The target was the protein component of ribonuclease P from a bacterium of the Nitrospinae/Tectomicrobia group. The site spanned helices, strands and connecting loops, and the binder was an antibody Fv.

Target sequence: MRIRRGAEFALVLRKGRKRGNPLFTLHILRTEGAAVRLGVIASRGAGGAVQRNRAKRLLREAFRRLRPGLPPGLDMVAVAKRPLAEAGLSDVEGALRDALDRSGR

Starting Fv: VH: QVQLVQSGAEVKKPGASVKVSCKAFGYTFTDYLMHWVRQAPGQGLEWVGWIVIFIDLTKYAQKFQGRVTMTRDTSISTAYMELSRLRSDDTAVYYCARDDDDIEYDVMAVWGQGTMVTVSS VL: DIQMTQSPSSVSASVGDRVTIACRASQDIDIGLNWYQQRPGKAPQLLIYAADELHSGVPSRFSGSGSGTDFTLTINSLQPEDFATYYCQQGVDYPFTFGGGTKLEIK

Backbone model:
Amino acid sequence: MRIRRGAEFALVLRKGRKRGNPLFTLHILRTEGAAVRLGVIASRGAGGAVQRNRAKRLLREAFRRLRPGLPPGLDMVAVAKRPLAEAGLSDVEGALRDALDRSGR
Amino acid sequence: QVQLVQSGAEVKKPGASVKVSCKAFGYTFTDYLMHWVRQAPGQGLEWVGWIVIFIDLTKYAQKFQGRVTMTRDTSISTAYMELSRLRSDDTAVYYCARDDDDIEYDVMAVWGQGTMVTVSS
Amino acid sequence: DIQMTQSPSSVSASVGDRVTIACRASQDIDIGLNWYQQRPGKAPQLLIYAADELHSGVPSRFSGSGSGTDFTLTINSLQPEDFATYYCQQGVDYPFTFGGGTKLEIK
């Protein structure tokens, strides 16, 4: 479910397709396995500690809701932006669905 | 060419409201966040708030909470800021400013020309 | 609120001079510091973001440095068009706040 290693994050950020919106930037890399994984980066640019933790929770929960409909073999990294912590879960889910639909090649 | 064009100067009496418009050109309006910033005559800059265009999500500086409303009309690529119960100390130039999608910390990368709002009796 | 303190409030200089403007944050803002130039009667324009990154089209005579709480804008070899007011701004926490400005005047 999660990407946890720094080298895996770096690979997705470097080679993945990029899709941005005001809540986050999504990097998407196709892989050979069956796994569909999400890594979340929330730096100080995404807010204070409380805001960063909320942003991570929102993205992870939105991903959990969308994951059953995704094709296999996806490694993704979402880079949170500051407005994300102010949004509701349905807004984040809609933004994530839109970014995935534009990348669903 | 990215550009923000604001509505013209306004003169208002205390207690009235003003609605300033900001029309976006040269980019995908819904992909960006819009800030509003004001500058009283001879003074520095003061952040009023922002709006996330595609989901109509807003955040206001506490001092304006309850008096400011930021909206947008995506069909004409236009953002609005309305300030109510105007006071003489609301006299300022009001700017819209777009963020940059590649910058980690909040920044005001593209500015409108400003709208002078004068509040006088 | 994060307070941003600029110094000096004004400076007189000649074309060709080197000028340094300081900005101090009341708490650690990492590299979340931006610099703007405002010419008289005009809107502000972004010069530098993330403490030291030049915005597109900004001449290389402008540079920024610092992290944490202490930041500096440097203008090397001043040009006539550089006489303006300069503002720092933190983009880290709400409300986003600006320094009081530094007016750069021709000597």

Nothing here was measured experimentally; all structures and binding effects were computational predictions. Heavy- and light-chain residues carry the prefixes H: and L:, and target residues have none. Numbering runs sequentially along each chain.

In the starting model, the first baseline, CDR-H2 lay across P22, L23 and the stretch from P83 to A95. CDR-L1 met R44, CDR-L3 met R82, and CDR-H3 reached both arginines as well as K18 and K81. Each mutant was made from the current baseline and compared with it.

For the H:F54S mutant, the interface was predicted to bind worse. The CDR-H2 phenylalanine had rested against P22, L23 and A95, a nonpolar patch suited to an aromatic ring. The serine could not be placed reliably, but a small polar side chain would probably cover that patch poorly. H:F54 was kept.

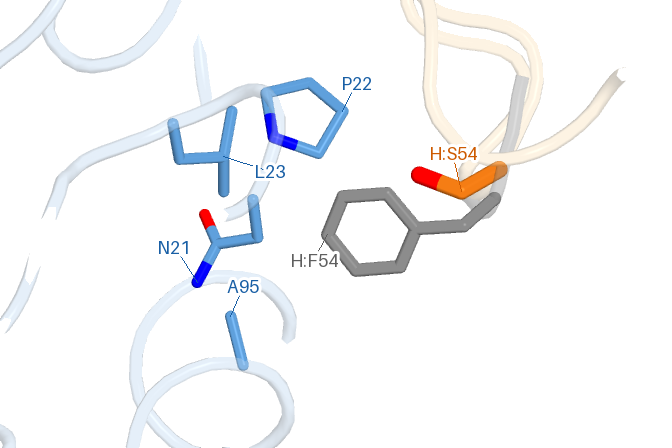
H:F54S beside N21, P22, L23 and A95, with the old side chain in gray, the new one in orange and target residues in blue. Dashes in these pictures mark polar contacts in a single prediction; the text follows the consensus of the predictions, so the two can differ.

Our model suggested that L:G32L enhanced recognition of the target. The CDR-L1 glycine had made no lasting contact, whereas leucine lay against R44, plausibly giving the long arginine side chain a nonpolar surface to rest on. The salt bridge to R44 passed from L:D28 to L:D30, L:D28 lost its backbone hydrogen bond there, and L:F96 left R82. The mutant became the baseline.

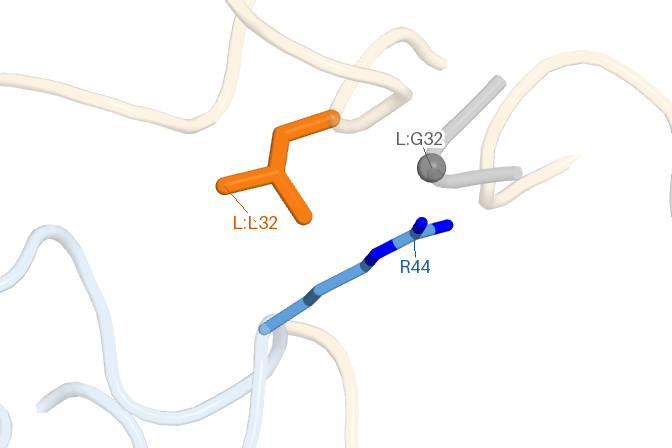
L:G32L beside R44.

In our computational screen, L:V92D was predicted to strengthen binding. The CDR-L3 valine had offered only a backbone hydrogen bond to R82. Aspartate kept it and added a salt bridge to R44, a likely source of the gain. Nearby, H:D106 engaged R82 through packing and a salt bridge, and L:D28 recovered its backbone bond to R44, while L:D30 lost its salt bridge and L:Y94 lost a contact with E86. The baseline became L:G32L+L:V92D.

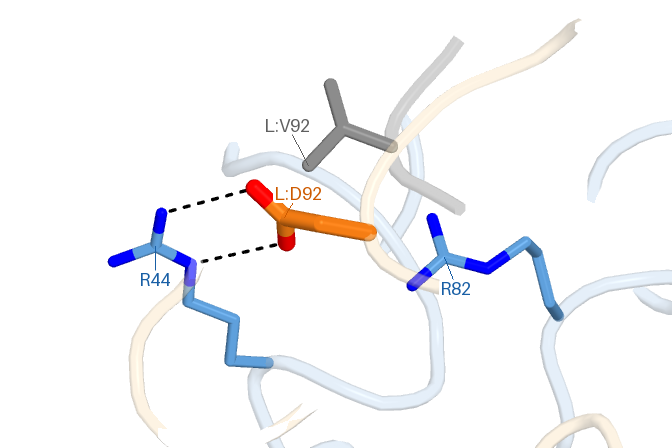
L:V92D with R44 and R82.

For the L:D92E mutant, the modelled interface bound worse. Glutamate made the same salt bridge to R44 and backbone hydrogen bond to R82, so the contacts did not explain the difference. The longer, more flexible side chain may have cost more to hold in place. The aspartate stayed.

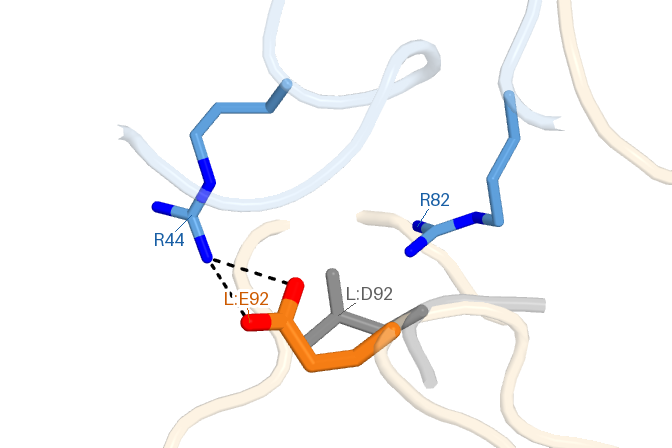
L:D92E with R44 and R82.

Our model suggested that L:Y94E greatly hindered recognition. The CDR-L3 tyrosine had lain against R82, and aromatic rings are generally good partners for arginine. No dependable position emerged for the glutamate, leaving loss of the ring as only a tentative explanation. The baseline was unchanged.

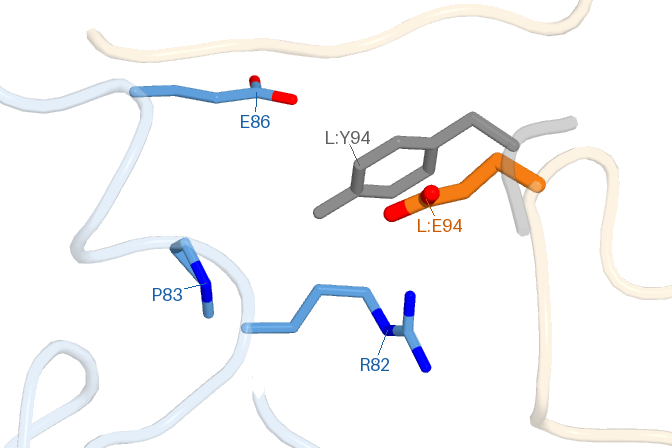
L:Y94E near R82, P83 and E86.

In the screen, H:K59L was predicted to weaken binding severely. The CDR-H2 lysine had run alongside E86 and formed a salt bridge with it. Leucine only grazed E86, and the backbone hydrogen bond between H:D101 and K81 also disappeared. This acidic spot appeared to need a positive partner. H:K59 was retained.

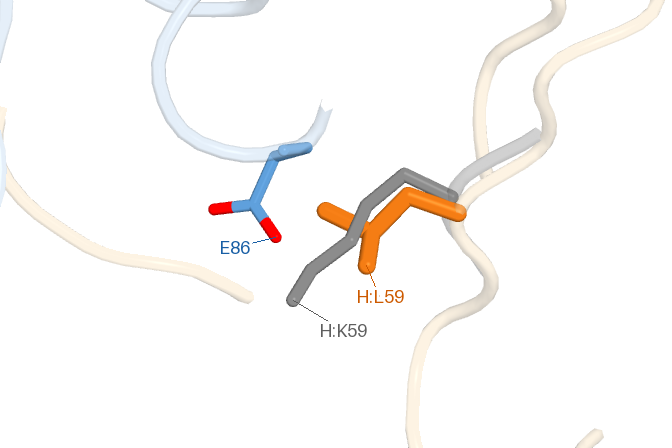
H:K59L beside E86.

For the H:D31S mutant, the interface was computed to bind better. The CDR-H1 aspartate had formed a salt bridge with the target's R102 but also sat close to the target's D98, a like charge. Serine had neither interaction and merely brushed N21 and P22. Relief of the repulsion seemed to outweigh the lost ion pair, and the mutation joined the baseline.

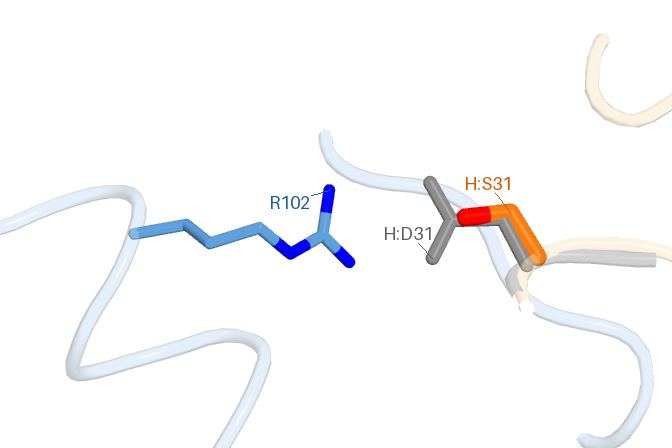
H:D31S with the target's R102.

Our model suggested that H:W50H hindered recognition. The broad CDR-H2 tryptophan had covered P83 and E86, while histidine held no consistent contact, presumably for lack of reach. H:L33 also left P83, H:K59 stopped packing against E86, and H:D101 lost its bond to K81. New contacts from H:V52 to P83, H:D101 to G20 and L:D28 to R44 apparently did not compensate. The tryptophan stayed.

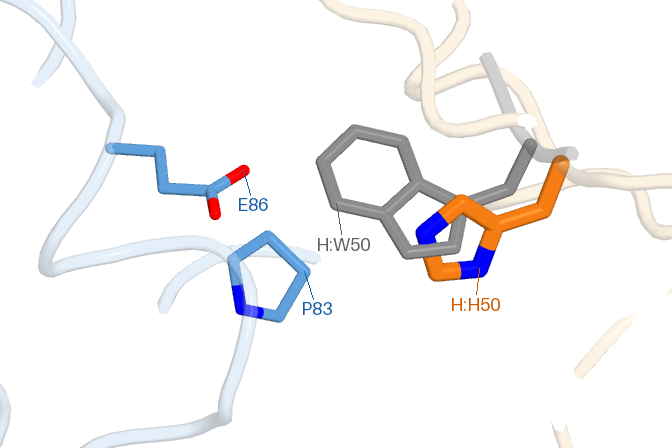
H:W50H with P83 and E86.

In the screen, H:D106W was predicted to weaken binding sharply. The CDR-H3 aspartate had sat against R82 and paired with its charge. The tryptophan's placement was uncertain, but it could not have kept that salt bridge and may also have been too bulky. The mutation was dropped.

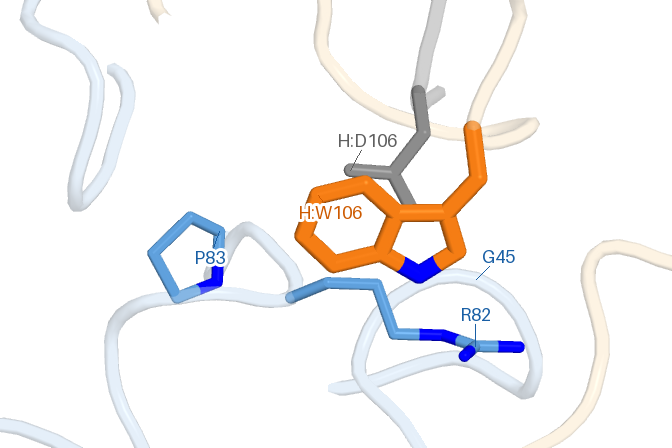
H:D106W near G45, R82 and P83.

For the H:L57K mutant, predicted binding was about the same. The CDR-H2 leucine had rested on E86 and A87. Lysine only skimmed E86 and, despite its complementary charge, formed no salt bridge. H:K59 lost its packing against E86, while H:D101 reached G20 and H:I103 gained a backbone hydrogen bond to K81, so losses and gains may have cancelled. The leucine was kept.

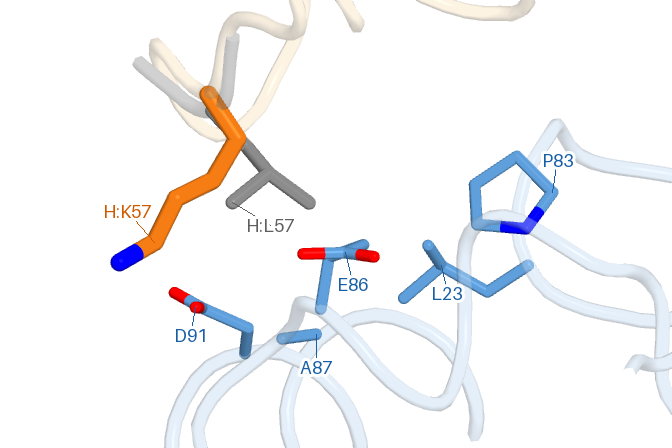
H:L57K among L23, P83, E86, A87 and D91.

Our model suggested that H:D101N enhanced recognition. The CDR-H3 aspartate had made a backbone hydrogen bond to K81, whereas asparagine settled against G20 and N21. K81 instead formed a salt bridge with H:D99 and a backbone hydrogen bond with H:I103, although H:K59 lost its packing against E86. Removing a charge from this very acidic loop may have let it arrange better around K81. The mutation was added to the baseline.

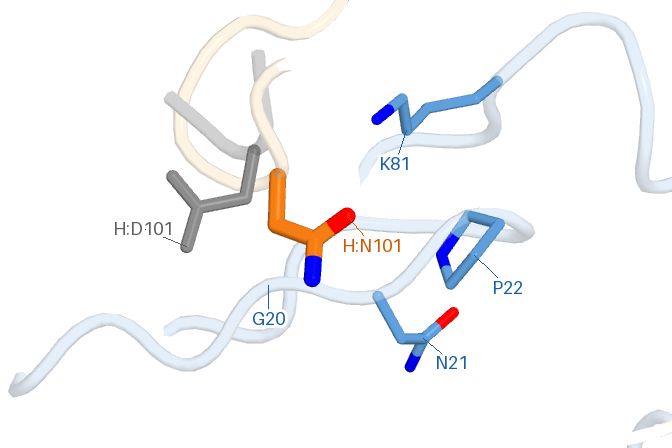
H:D101N with G20, N21, P22 and K81.

In the screen, H:D106Y was predicted to weaken binding greatly. Tyrosine lay against R82 and P83 but gave up the aspartate's salt bridge, and H:D99 lost its own with K81. L:D93 paired with R82 and H:N101 bonded to K81, evidently without making up the loss. Together with the tryptophan result, this suggested a need for a compact acid here. H:D106 stayed.

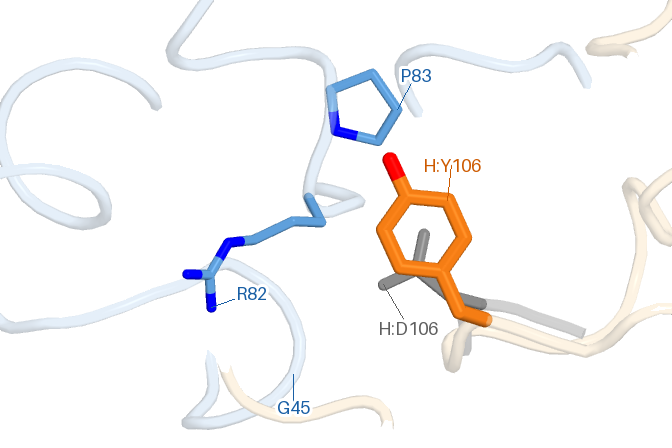
H:D106Y near G45, R82 and P83.

For the L:Y94E mutant, now made on the updated baseline, the modelled interface again bound far worse. This time the glutamate could be placed. Like tyrosine it touched R82, but it brought a negative charge close to E86. That repulsion probably compounded the loss of the ring, despite a new contact between H:V52 and P83. The tyrosine was retained.

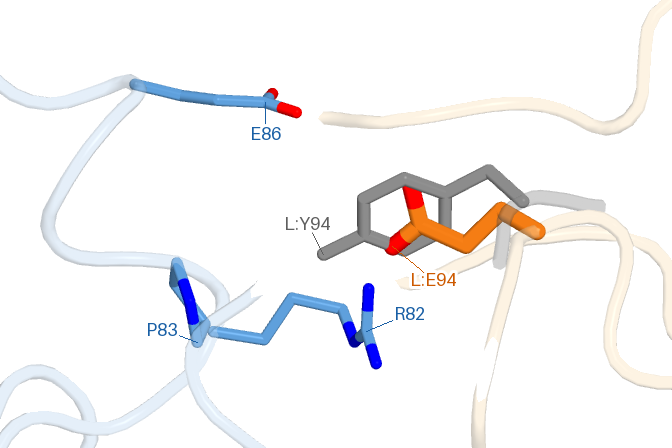
L:Y94E with R82, P83 and E86.

Our model suggested that H:V52F strongly hindered recognition. The CDR-H2 valine had touched P22, and phenylalanine reached L23 too. However, H:I55 lost L23, H:D99 lost its salt bridge to K81, and H:D106 no longer packed against R82. Although contacts appeared elsewhere with E86, T25 and R82, the larger ring seemed to displace a neighbor and unsettle the interface. The valine stayed.

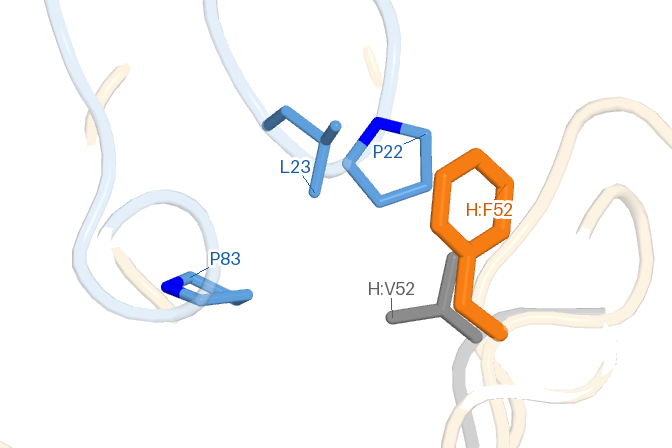
H:V52F with P22, L23 and P83.

In the screen, H:E104Q was predicted to leave binding essentially unchanged. Both glutamate and glutamine at this CDR-H3 position leaned on V79, implying that the charge contributed little. The mutation was not carried forward.

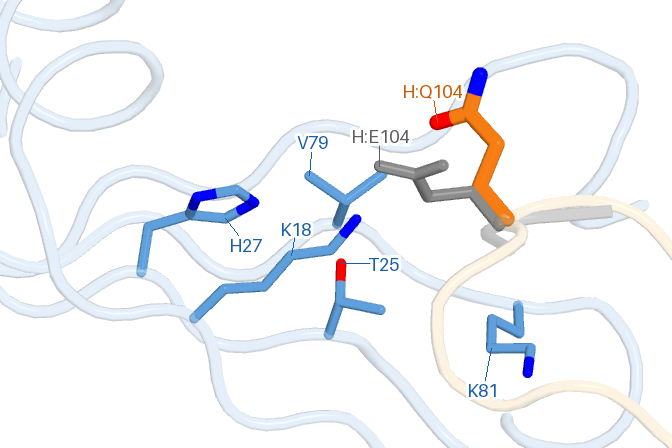
H:E104Q among K18, T25, H27, V79 and K81.

For the H:D99L mutant, the interface was predicted to bind far worse. Leucine exchanged the CDR-H3 aspartate's salt bridge to K81 for a nonpolar contact with P22. H:I103 also lost its bond to K81, and H:D106 let go of R82. Gains by H:K59, H:N101 and H:Y105 apparently could not replace those charge pairs. The baseline stood.

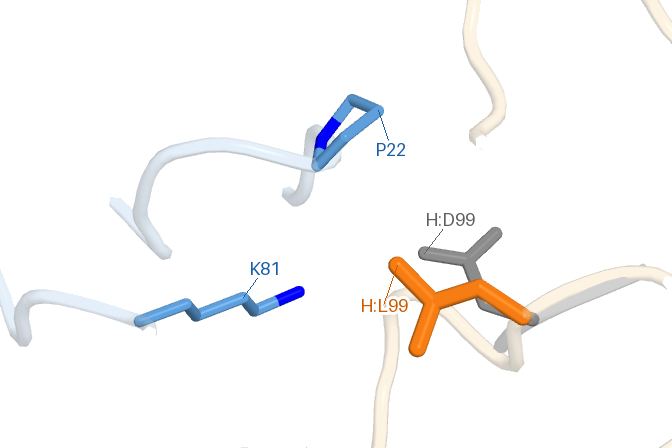
H:D99L with P22 and K81.

Our model suggested that H:L33F severely hindered recognition. In CDR-H1, both leucine and phenylalanine rested on P22 and P83. H:V52 gained a contact with P83 and H:I103 lost its backbone bond to K81, changes that hardly accounted for so large an effect. The ring may have been too big for the space beside the prolines. H:L33 was kept.

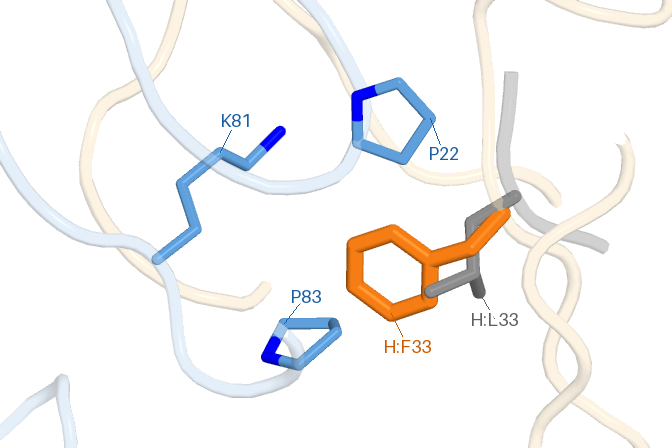
H:L33F with P22, K81 and P83.

The best design overall was L:G32L+L:V92D+H:D31S+H:D101N. It was predicted to bind far better than the start, and its interface was modelled with confidence.

Final Fv: VH: QVQLVQSGAEVKKPGASVKVSCKAFGYTFTSYLMHWVRQAPGQGLEWVGWIVIFIDLTKYAQKFQGRVTMTRDTSISTAYMELSRLRSDDTAVYYCARDDNDIEYDVMAVWGQGTMVTVSS VL: DIQMTQSPSSVSASVGDRVTIACRASQDIDILLNWYQQRPGKAPQLLIYAADELHSGVPSRFSGSGSGTDFTLTINSLQPEDFATYYCQQGDDYPFTFGGGTKLEIK

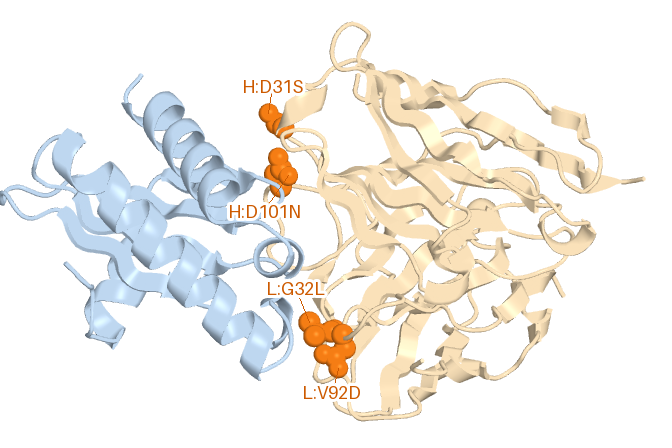
The whole final complex, with the target in pale blue, the binder in pale orange and side chains that differ from the start as orange spheres.

The predictions favored precisely placed charge partners: H:D106 for R82, H:D99 for K81, H:K59 for E86, and L:D92, in preference to glutamate, for R44. They also favored packing around the arginines, with L:L32 against R44 and aromatic L:Y94 against R82. Around P22, L23 and P83, they preferred large aromatics at H:50 and H:54, though H:F54 ended up against G94, and smaller aliphatic residues at H:33 and H:52.

Despite the site's many basic residues, the predictions did not reward acids everywhere. They preferred neutral polar side chains at H:31 and H:101, and were indifferent to the substitutions tried at H:57 and H:104. They favored designs that avoided acids near the target's E86 or D98, hydrophobic replacements for the key salt bridges, and aromatic bulk at H:33, H:52 or H:106.